Scientist: This site on an NAD(P)H-dependent oxidoreductase from Pseudomonadota asks a binder to cover hydrophobic side chains while accommodating the positive charges around them.

The target is: MTKLKIAVIVGSTRIGRFAEHPAKWIAELVGQRPDLDVEILDLLDYPMHFFGEARATTAESDSAERWKKKLREFDGFIFTVAEYNHAPTAVLKNAIDLGEFIQKPVGFVGYGGVGGARAVEQLRLIFVEMNAASVKTGVHIAFSEYLAVLKEGKSLGDYAHLNEAAKNLLDQITWWGNALKAARSVVTSA

The starting minibinder is: GRLKPGVGGLAENKALLEELIADWKIIDAAFKADPGNKEIERQLDEVENDIMMAFDEIYEQEAAQ

Backbone model:
Amino acid sequence: MTKLKIAVIVGSTRIGRFAEHPAKWIAELVGQRPDLDVEILDLLDYPMHFFGEARATTAESDSAERWKKKLREFDGFIFTVAEYNHAPTAVLKNAIDLGEFIQKPVGFVGYGGVGGARAVEQLRLIFVEMNAASVKTGVHIAFSEYLAVLKEGKSLGDYAHLNEAAKNLLDQITWWGNALKAARSVVTSA
Amino acid sequence: GRLKPGVGGLAENKALLEELIADWKIIDAAFKADPGNKEIERQLDEVENDIMMAFDEIYEQEAAQ
């Protein structure tokens, strides 16, 4: 079997100090696995129109097409998910609406209130509609860990339980990714 | 209550952040002592949101300098 191509999607365009930490941390762990390849996709590189916008500029429309085409290169996706006001960021929801994730696994690294758990649960329902397979395990960064990284210079990799959760997430992304890649290779009826 | 993140300038947002973290320590300790308390949970959600927004705003303001 060839390596699975995994995209780590930075789920915020407010590139705050913290958003880079979960993205780089999880991408490094993916890259250490011999059966996975990784690329970070930053939504700042894809300035897109709002989903359903009738008067998108040419630049926005080109960015949205580039985003959708880029996503097709991957066998699975891991999202960093900031929770604001019980929900994922608006920019992440918009990128999902404009994207394509069909018949591929998705997983989550949540942070913010309750470790992003409420935002992640909403995304699981959304990805059912996108015909993607949300894997059961996720990584949830507690708010004390968020503060320690930003105020004390800690690394997310300093926390054994986060590394264990990430291992479990990557094991499921790999299992579902291989299963679904094999299924996509079989011609389906129209 | 207090000024929301993103409303003031850099110095105001930095001062607000420290006040929010001090509040968070009190609210988080109260929540751990009484985890079923819905009002404390609501206060914790609010202060954690405000801290996250303050960090993001400070980062963007510093990057603009």
């Amino acid at each position: 079997m060839t390596k699975l191509k995994i995209a780590v999607i930075v789920g915020s365009t407010r590139i705050g100090r913290f958003a880079e930490h979960p993205a780089k941390w999880i991408a490094e762990l993916v890259g250490q696995r011999p059966d996975l390849d990784v690329e970070i996709l930053d939504l700042l590189d894809y300035p897109m129109h709002f989903f359903g916008e009738a008067r998108a500029t040419t630049a926005e429309s080109d960015s949205a097409e580039r985003w959708k085409k880029k996503l097709r290169e991957f066998d699975g996706f891991i999202f960093t998910v900031a929770e604001y006001n019980h929900a994922p960021t608006a920019v992440l929801k918009n990128a999902i609406d404009l994207g394509e994730f069909i018949q591929k696994p998705v997983g989550f690294v949540g942070y913010g209130g309750v470790g992003g758990a409420r935002a992640v649960e909403q995304l699981r329902l959304i990805f059912v509609e996108m015909n993607a397979a949300s894997v059961k395990t996720g990584v949830h960064i507690a708010f004390s860990e968020y503060l320690a990284v930003l105020k004390e210079g800690k690394s997310l990799g300093d926390y054994a339980h986060l590394n264990e959760a990430a291992k479990n997430l990557l094991d499921q992304i790999t299992w579902w990714g291989n299963a679904l890649k094999a299924a996509r290779s079989v011609v389906t009826s129209a | 209550g207090r000024l929301k993140p993103g409303v003031g300038g850099l110095a105001e947002n930095k001062a607000l952040l420290e006040e929010l973290i001090a509040d968070w320590k009190i609210i988080d300790a109260a929540f751990k002592a009484d985890p079923g308390n819905k009002e404390i949970e609501r206060q914790l959600d609010e202060v954690e949101n405000d801290i996250m927004m303050a960090f993001d705003e400070i980062y963007e303001q510093e990057a603009a300098q």

How do they meet?

Colleague: The binder's Ile21 and Trp24 on helix 1, with Ile51, Met52 and Phe55 on helix 2, cover a target helix bearing Phe143, Tyr146 and Leu147. Acidic binder residues pair with the target's Arg14, Arg118 and Lys151. All structures and outcomes here are computed predictions, untested by experiment.

Scientist: The first trial changes binder glutamate 18 to phenylalanine and asparagine 49 to isoleucine. What happens?

Colleague: The variant is predicted to bind far worse, with no reliable placement on the target. Nonpolar side chains cannot reproduce Glu18's salt bridge to target Lys151 or Asn49's hydrogen bond to target Asn85, and either loss could matter.

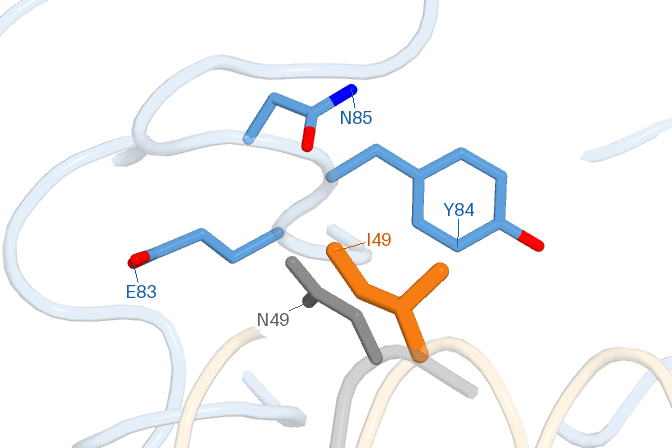
Asparagine 49 to isoleucine near target Tyr84 and Asn85, with the old side chain gray, the new orange and target residues blue. Here and below, any dashes link polar atoms that lie close in one sampled model; the description keeps to bonds found in a majority of the models.

Scientist: And tyrosine 59 to proline, late in helix 2?

Colleague: That is expected to reduce affinity. Tyrosine lies against target Ile15, Gly16 and Arg17, whereas proline reaches only Ile15. Lacking a backbone amide hydrogen, proline may also disturb the helix.

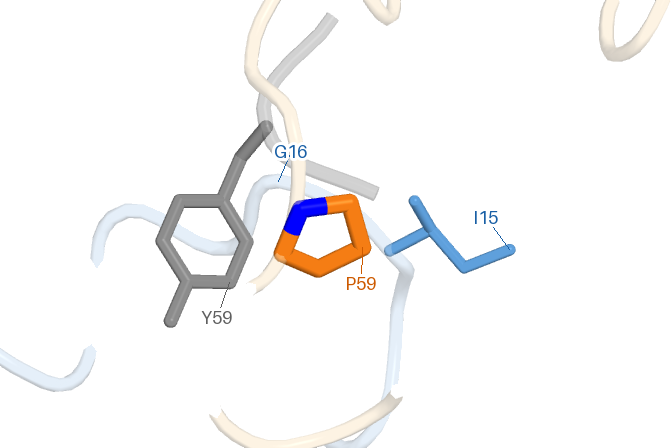
Tyrosine 59 to proline near target Ile15 and Gly16, with the old binder overlaid on the new pose.

Scientist: What about methionine 53 to phenylalanine with aspartate 56 to isoleucine?

Colleague: Predicted binding is about the same. Phe53 settles against target Tyr84, and Ile56 stays beside target Arg14. Binder Glu60 gains a salt bridge to that arginine while Met52 loses target Tyr111, so the changes may cancel.

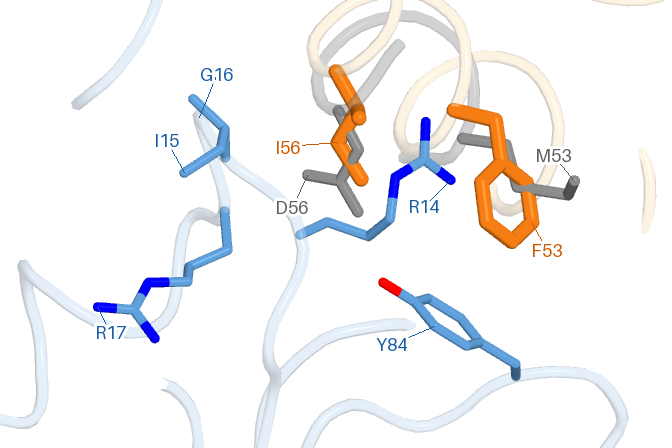
Aspartate 56 to isoleucine and methionine 53 to phenylalanine near target Arg14 and Tyr84.

Scientist: Methionine 52 to isoleucine?

Colleague: Expected affinity hardly moves. Methionine reaches the target's Tyr84, Tyr111, Gly112, Phe143 and Tyr146. The shorter isoleucine retains only Phe143 and Tyr146, suggesting these contacts can suffice.

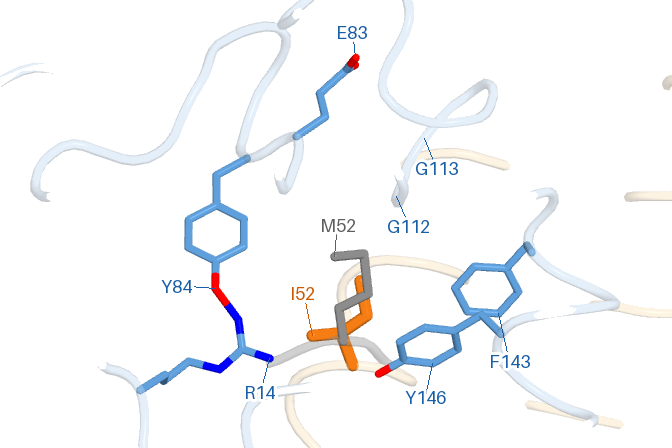
Methionine 52 to isoleucine near target Tyr84, Phe143 and Tyr146.

Scientist: How do asparagine 49 to arginine and tyrosine 59 to aspartate fare?

Colleague: They are predicted to leave binding much as it is. Arg49 merely grazes target Asn85, giving up the hydrogen bond, and Asp59 touches only target Gly16. The contacts don't explain why these losses are tolerated.

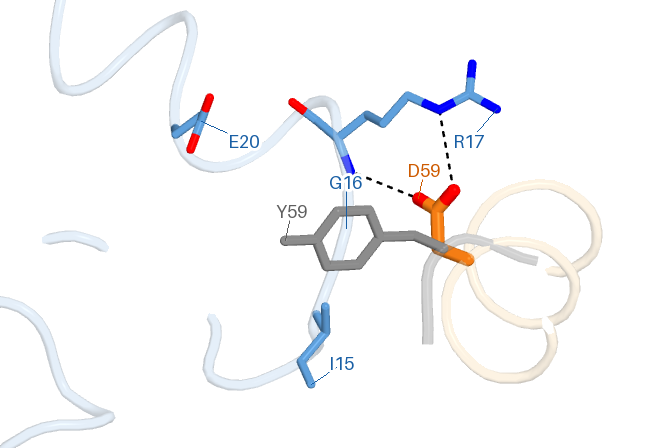
Tyrosine 59 to aspartate near target Ile15, Gly16 and Arg17.

Scientist: And aspartate 45 to asparagine with isoleucine 51 to methionine?

Colleague: This pair is predicted to bind worse, and its bound arrangement is uncertain. Asn45 lacks the charge that pairs with target Arg118, while Met51 replaces a branched contact for target Phe143 with a flexible chain. Either could be responsible.

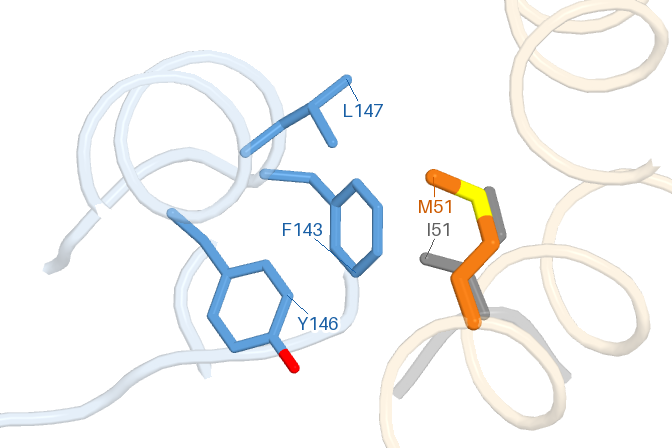
Isoleucine 51 to methionine near target Phe143, Tyr146 and Leu147.

Scientist: What does methionine 52 to tyrosine do?

Colleague: It is expected to reduce affinity. No dependable pose emerges, but a rigid, hydroxyl-bearing ring may fit poorly where methionine bends among the target's aromatics.

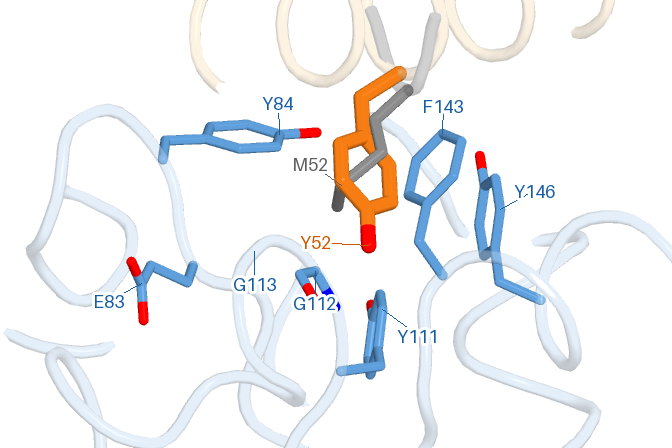
Methionine 52 to tyrosine near target Tyr84, Tyr111 and Tyr146.

Scientist: Glutamate 48 to glutamine, plus aspartate 56 to arginine?

Colleague: Little change in affinity is predicted. Gln48 preserves the contact with target Phe143. Arg56 hydrogen-bonds to target Tyr84, perhaps offsetting repulsion from the target's nearby Arg14.

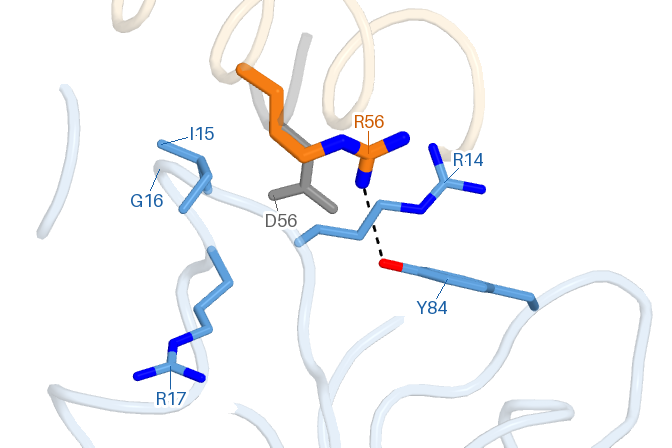
Aspartate 56 to arginine near target Arg14 and Tyr84.

Scientist: The next trial combines phenylalanine 55 to tryptophan, aspartate 56 to tyrosine, tyrosine 59 to phenylalanine and glutamate 60 to serine. The result?

Colleague: It is predicted to bind worse. Tyr56 gains a hydrogen bond to target Tyr84, but Trp55 loses target Tyr146 and Leu147, Phe59 loses target Arg17, and Ser60 remains peripheral. Binder Ile21 and Met52 also shed contacts, suggesting poorer hydrophobic packing.

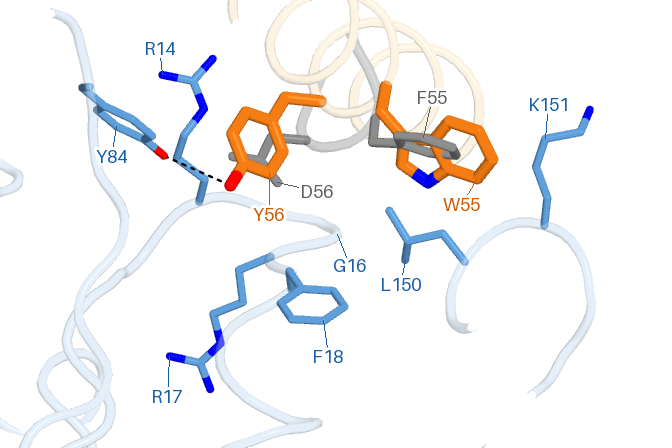
Aspartate 56 to tyrosine and phenylalanine 55 to tryptophan near target Tyr84, Leu150 and Lys151.

Scientist: What about asparagine 49 to leucine, methionine 52 to phenylalanine, phenylalanine 55 to aspartate and tyrosine 59 to leucine?

Colleague: Together they are expected to reduce affinity. Phe52 keeps methionine's partners, Leu49 trades target Asn85 for Tyr84, and Leu59 touches only target Gly16. Asp55 retains just target Leu150. Placing charge against that hydrophobic surface is a plausible cost, though it isn't isolated.

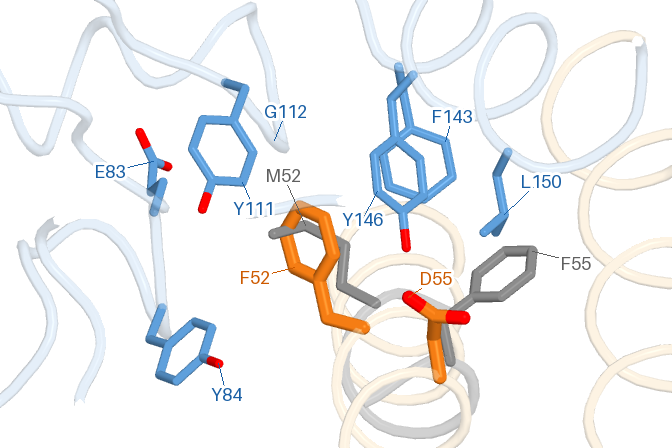
Methionine 52 to phenylalanine and phenylalanine 55 to aspartate near target Phe143, Tyr146 and Leu150.

Scientist: And glutamate 18 to aspartate with tyrosine 59 to alanine?

Colleague: This variant is predicted to bind better and replaces the start as the working design. Asp18 keeps the salt bridge to target Lys151, Ala59 rests on target Gly16, and binder Glu60 pairs with target Arg14. Small, helix-favoring alanine may suit that target loop, but either mutation could contribute.

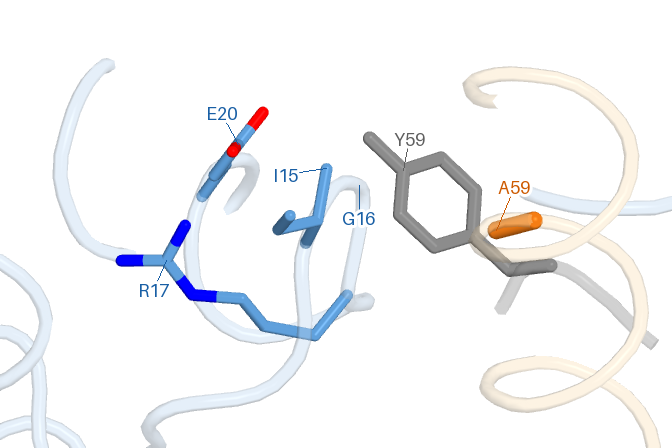
Tyrosine 59 to alanine near target Ile15, Gly16 and Arg17.

Scientist: From there, binder alanine 15 to valine and alanine 59 to tyrosine?

Colleague: Worse binding is predicted. Binder position 15 makes no lasting contact either way. Tyr59 regains target Ile15, while binder Asp56 exchanges its contact with target Arg17 and its hydrogen bond to the target's Phe18 backbone for a bond to target Tyr84. Tyrosine's bulk may displace Asp56, although valine could also matter.

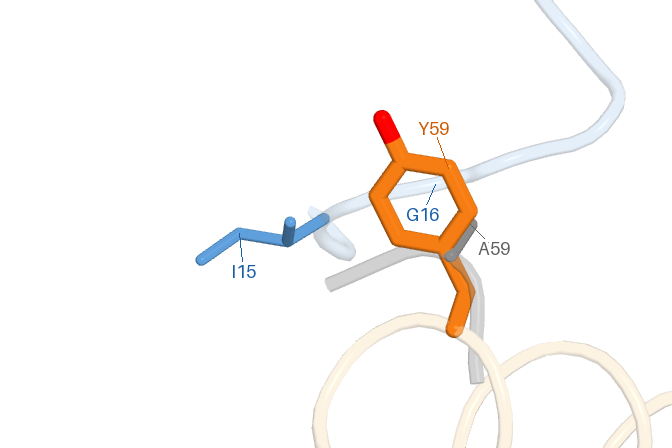
Alanine 59 to tyrosine near target Ile15 and Gly16.

Scientist: Methionine 52 to tryptophan?

Colleague: That is expected to reduce affinity sharply. Trp52 keeps target Tyr111 and Tyr146 but loses Tyr84, Gly112 and Phe143. Binder Asn49, Met53 and Asp56 lose contacts too, as though the large ring pries helix 2 away.

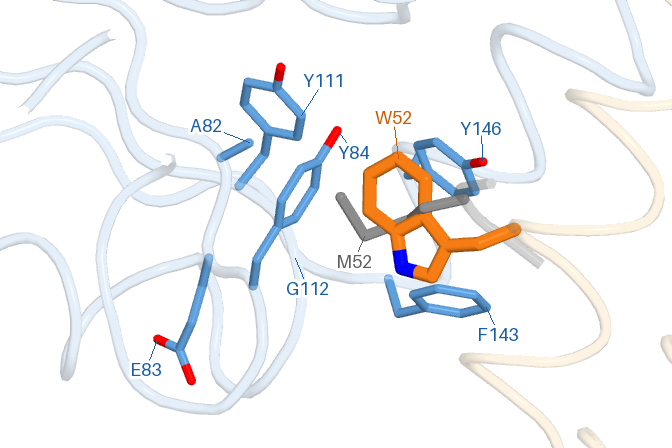
Methionine 52 to tryptophan near target Tyr84, Tyr111 and Tyr146.

Scientist: Glutamate 48 to threonine?

Colleague: This mutation is expected to enhance affinity, and it joins the working design. Thr48 keeps target Phe143 and adds Gly113. Its compact, branched shape may fit closer to the target backbone. Removing charge may not suffice, since glutamine brings no predicted gain, albeit alongside another mutation.

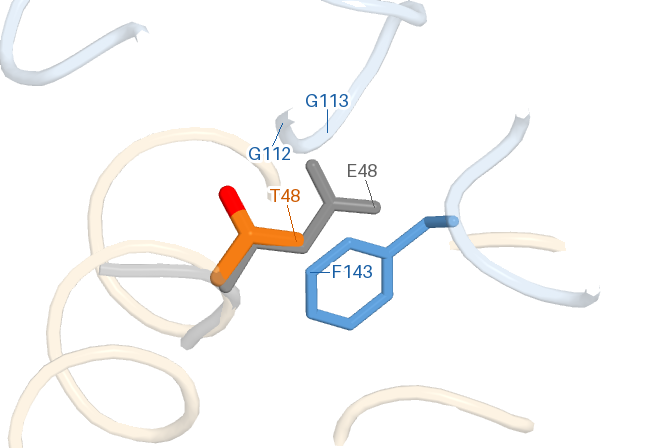
Glutamate 48 to threonine near target Gly112, Gly113 and Phe143.

Scientist: What of phenylalanine 31 to glycine with glutamate 41 to lysine?

Colleague: The pair is predicted to bind far worse. Lys41 reverses a charge and forfeits the salt bridge to target Arg118. Gly31 removes a light touch on target Val114 and may loosen helix 1. Their shares can't be separated.

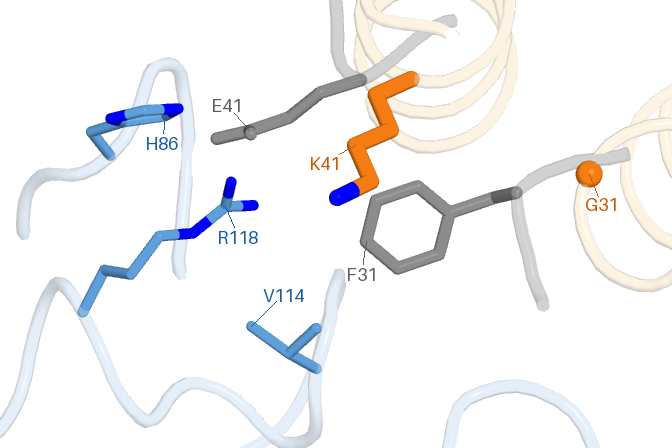
Glutamate 41 to lysine and phenylalanine 31 to glycine near target Val114 and Arg118.

Scientist: And phenylalanine 31 to isoleucine, isoleucine 51 to methionine, methionine 53 to leucine and glutamate 57 to aspartate?

Colleague: Reduced affinity is expected. Leu53 and Asp57 keep target Tyr84 and Arg14, respectively, and Met51 adds target Leu147 as binder Ile21 loses it. Ile31 misses target Val114, and binder Glu41 loses its bridge to target Arg118, which may contribute.

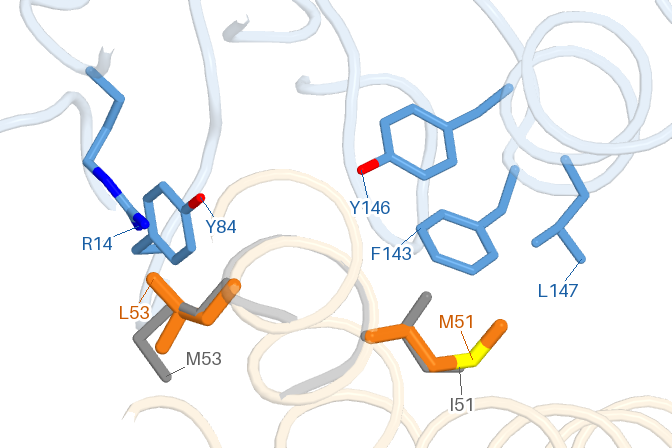
Isoleucine 51 to methionine and methionine 53 to leucine near target Tyr84, Phe143 and Leu147.

Scientist: How about leucine 3 to phenylalanine, glycine 8 to asparagine, glutamate 39 to alanine and glutamate 60 to alanine?

Colleague: This combination is predicted to bind better and is carried forward. Binder loop positions 3 and 8 and helix position 39 make no lasting target contact. Position 60 trades its bridge to target Arg14 for nonpolar contact with target Ile15. Binder Glu57 also releases Arg14, while binder Arg42, Met53 and Asp56 gain target Asn85, Arg14 and Gly16, respectively. Helix 2 may settle differently, but no single mutation earns the credit.

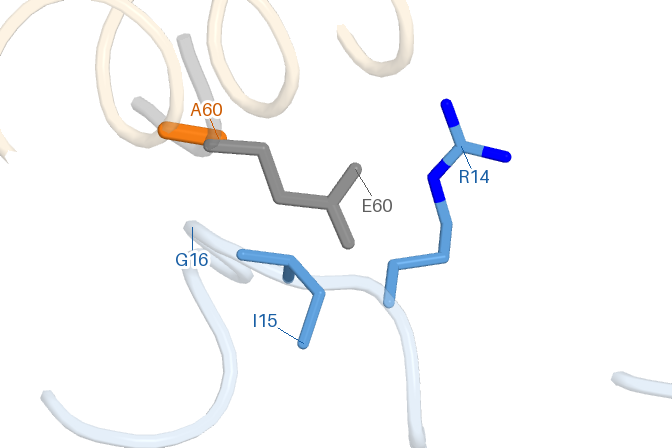
Glutamate 60 to alanine near target Arg14, Ile15 and Gly16.

Scientist: Which design is best overall?

Colleague: That working design, which has a confidently modelled interface and is predicted to bind far better than the start. It carries Phe3, Asn8, Asp18, Ala39, Thr48, Ala59 and Ala60.

Its sequence is: GRFKPGVNGLAENKALLDELIADWKIIDAAFKADPGNKAIERQLDEVTNDIMMAFDEIAAQEAAQ

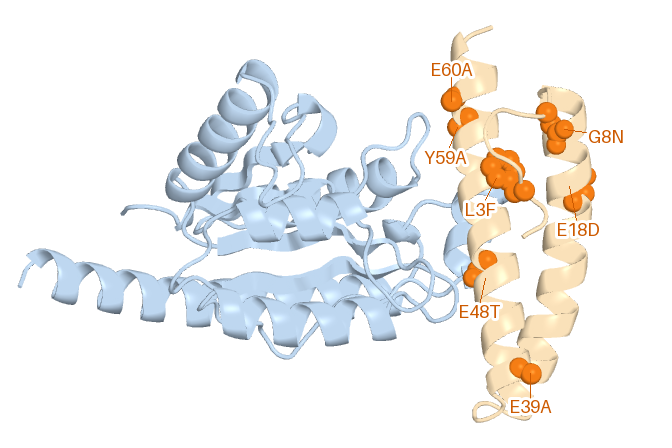
The final complex, with the target pale blue, the binder pale orange and side chains differing from the start as orange spheres.

Scientist: So what does this target want?

Colleague: The predictions favor hydrophobic binder residues at 21, 24, 51 and 55 against the target helix spanning Phe143 to Lys151, methionine or isoleucine at 52, and compact threonine at 48. Around them, acids at 18, at 41 and 45, and at 56 meet target Lys151, Arg118 and Arg14, respectively, although 56 tolerates substitutions. Binder Arg42 and Asn49 hydrogen-bond to target Asn85, and alanines at 59 and 60 appear to suit the target's Ile15 and Gly16.

The predictions disfavor tyrosine or tryptophan at 52 and proline at 59. Less directly, the combined mutations argue against replacing the binder's Phe55 or removing the acids facing target Arg118.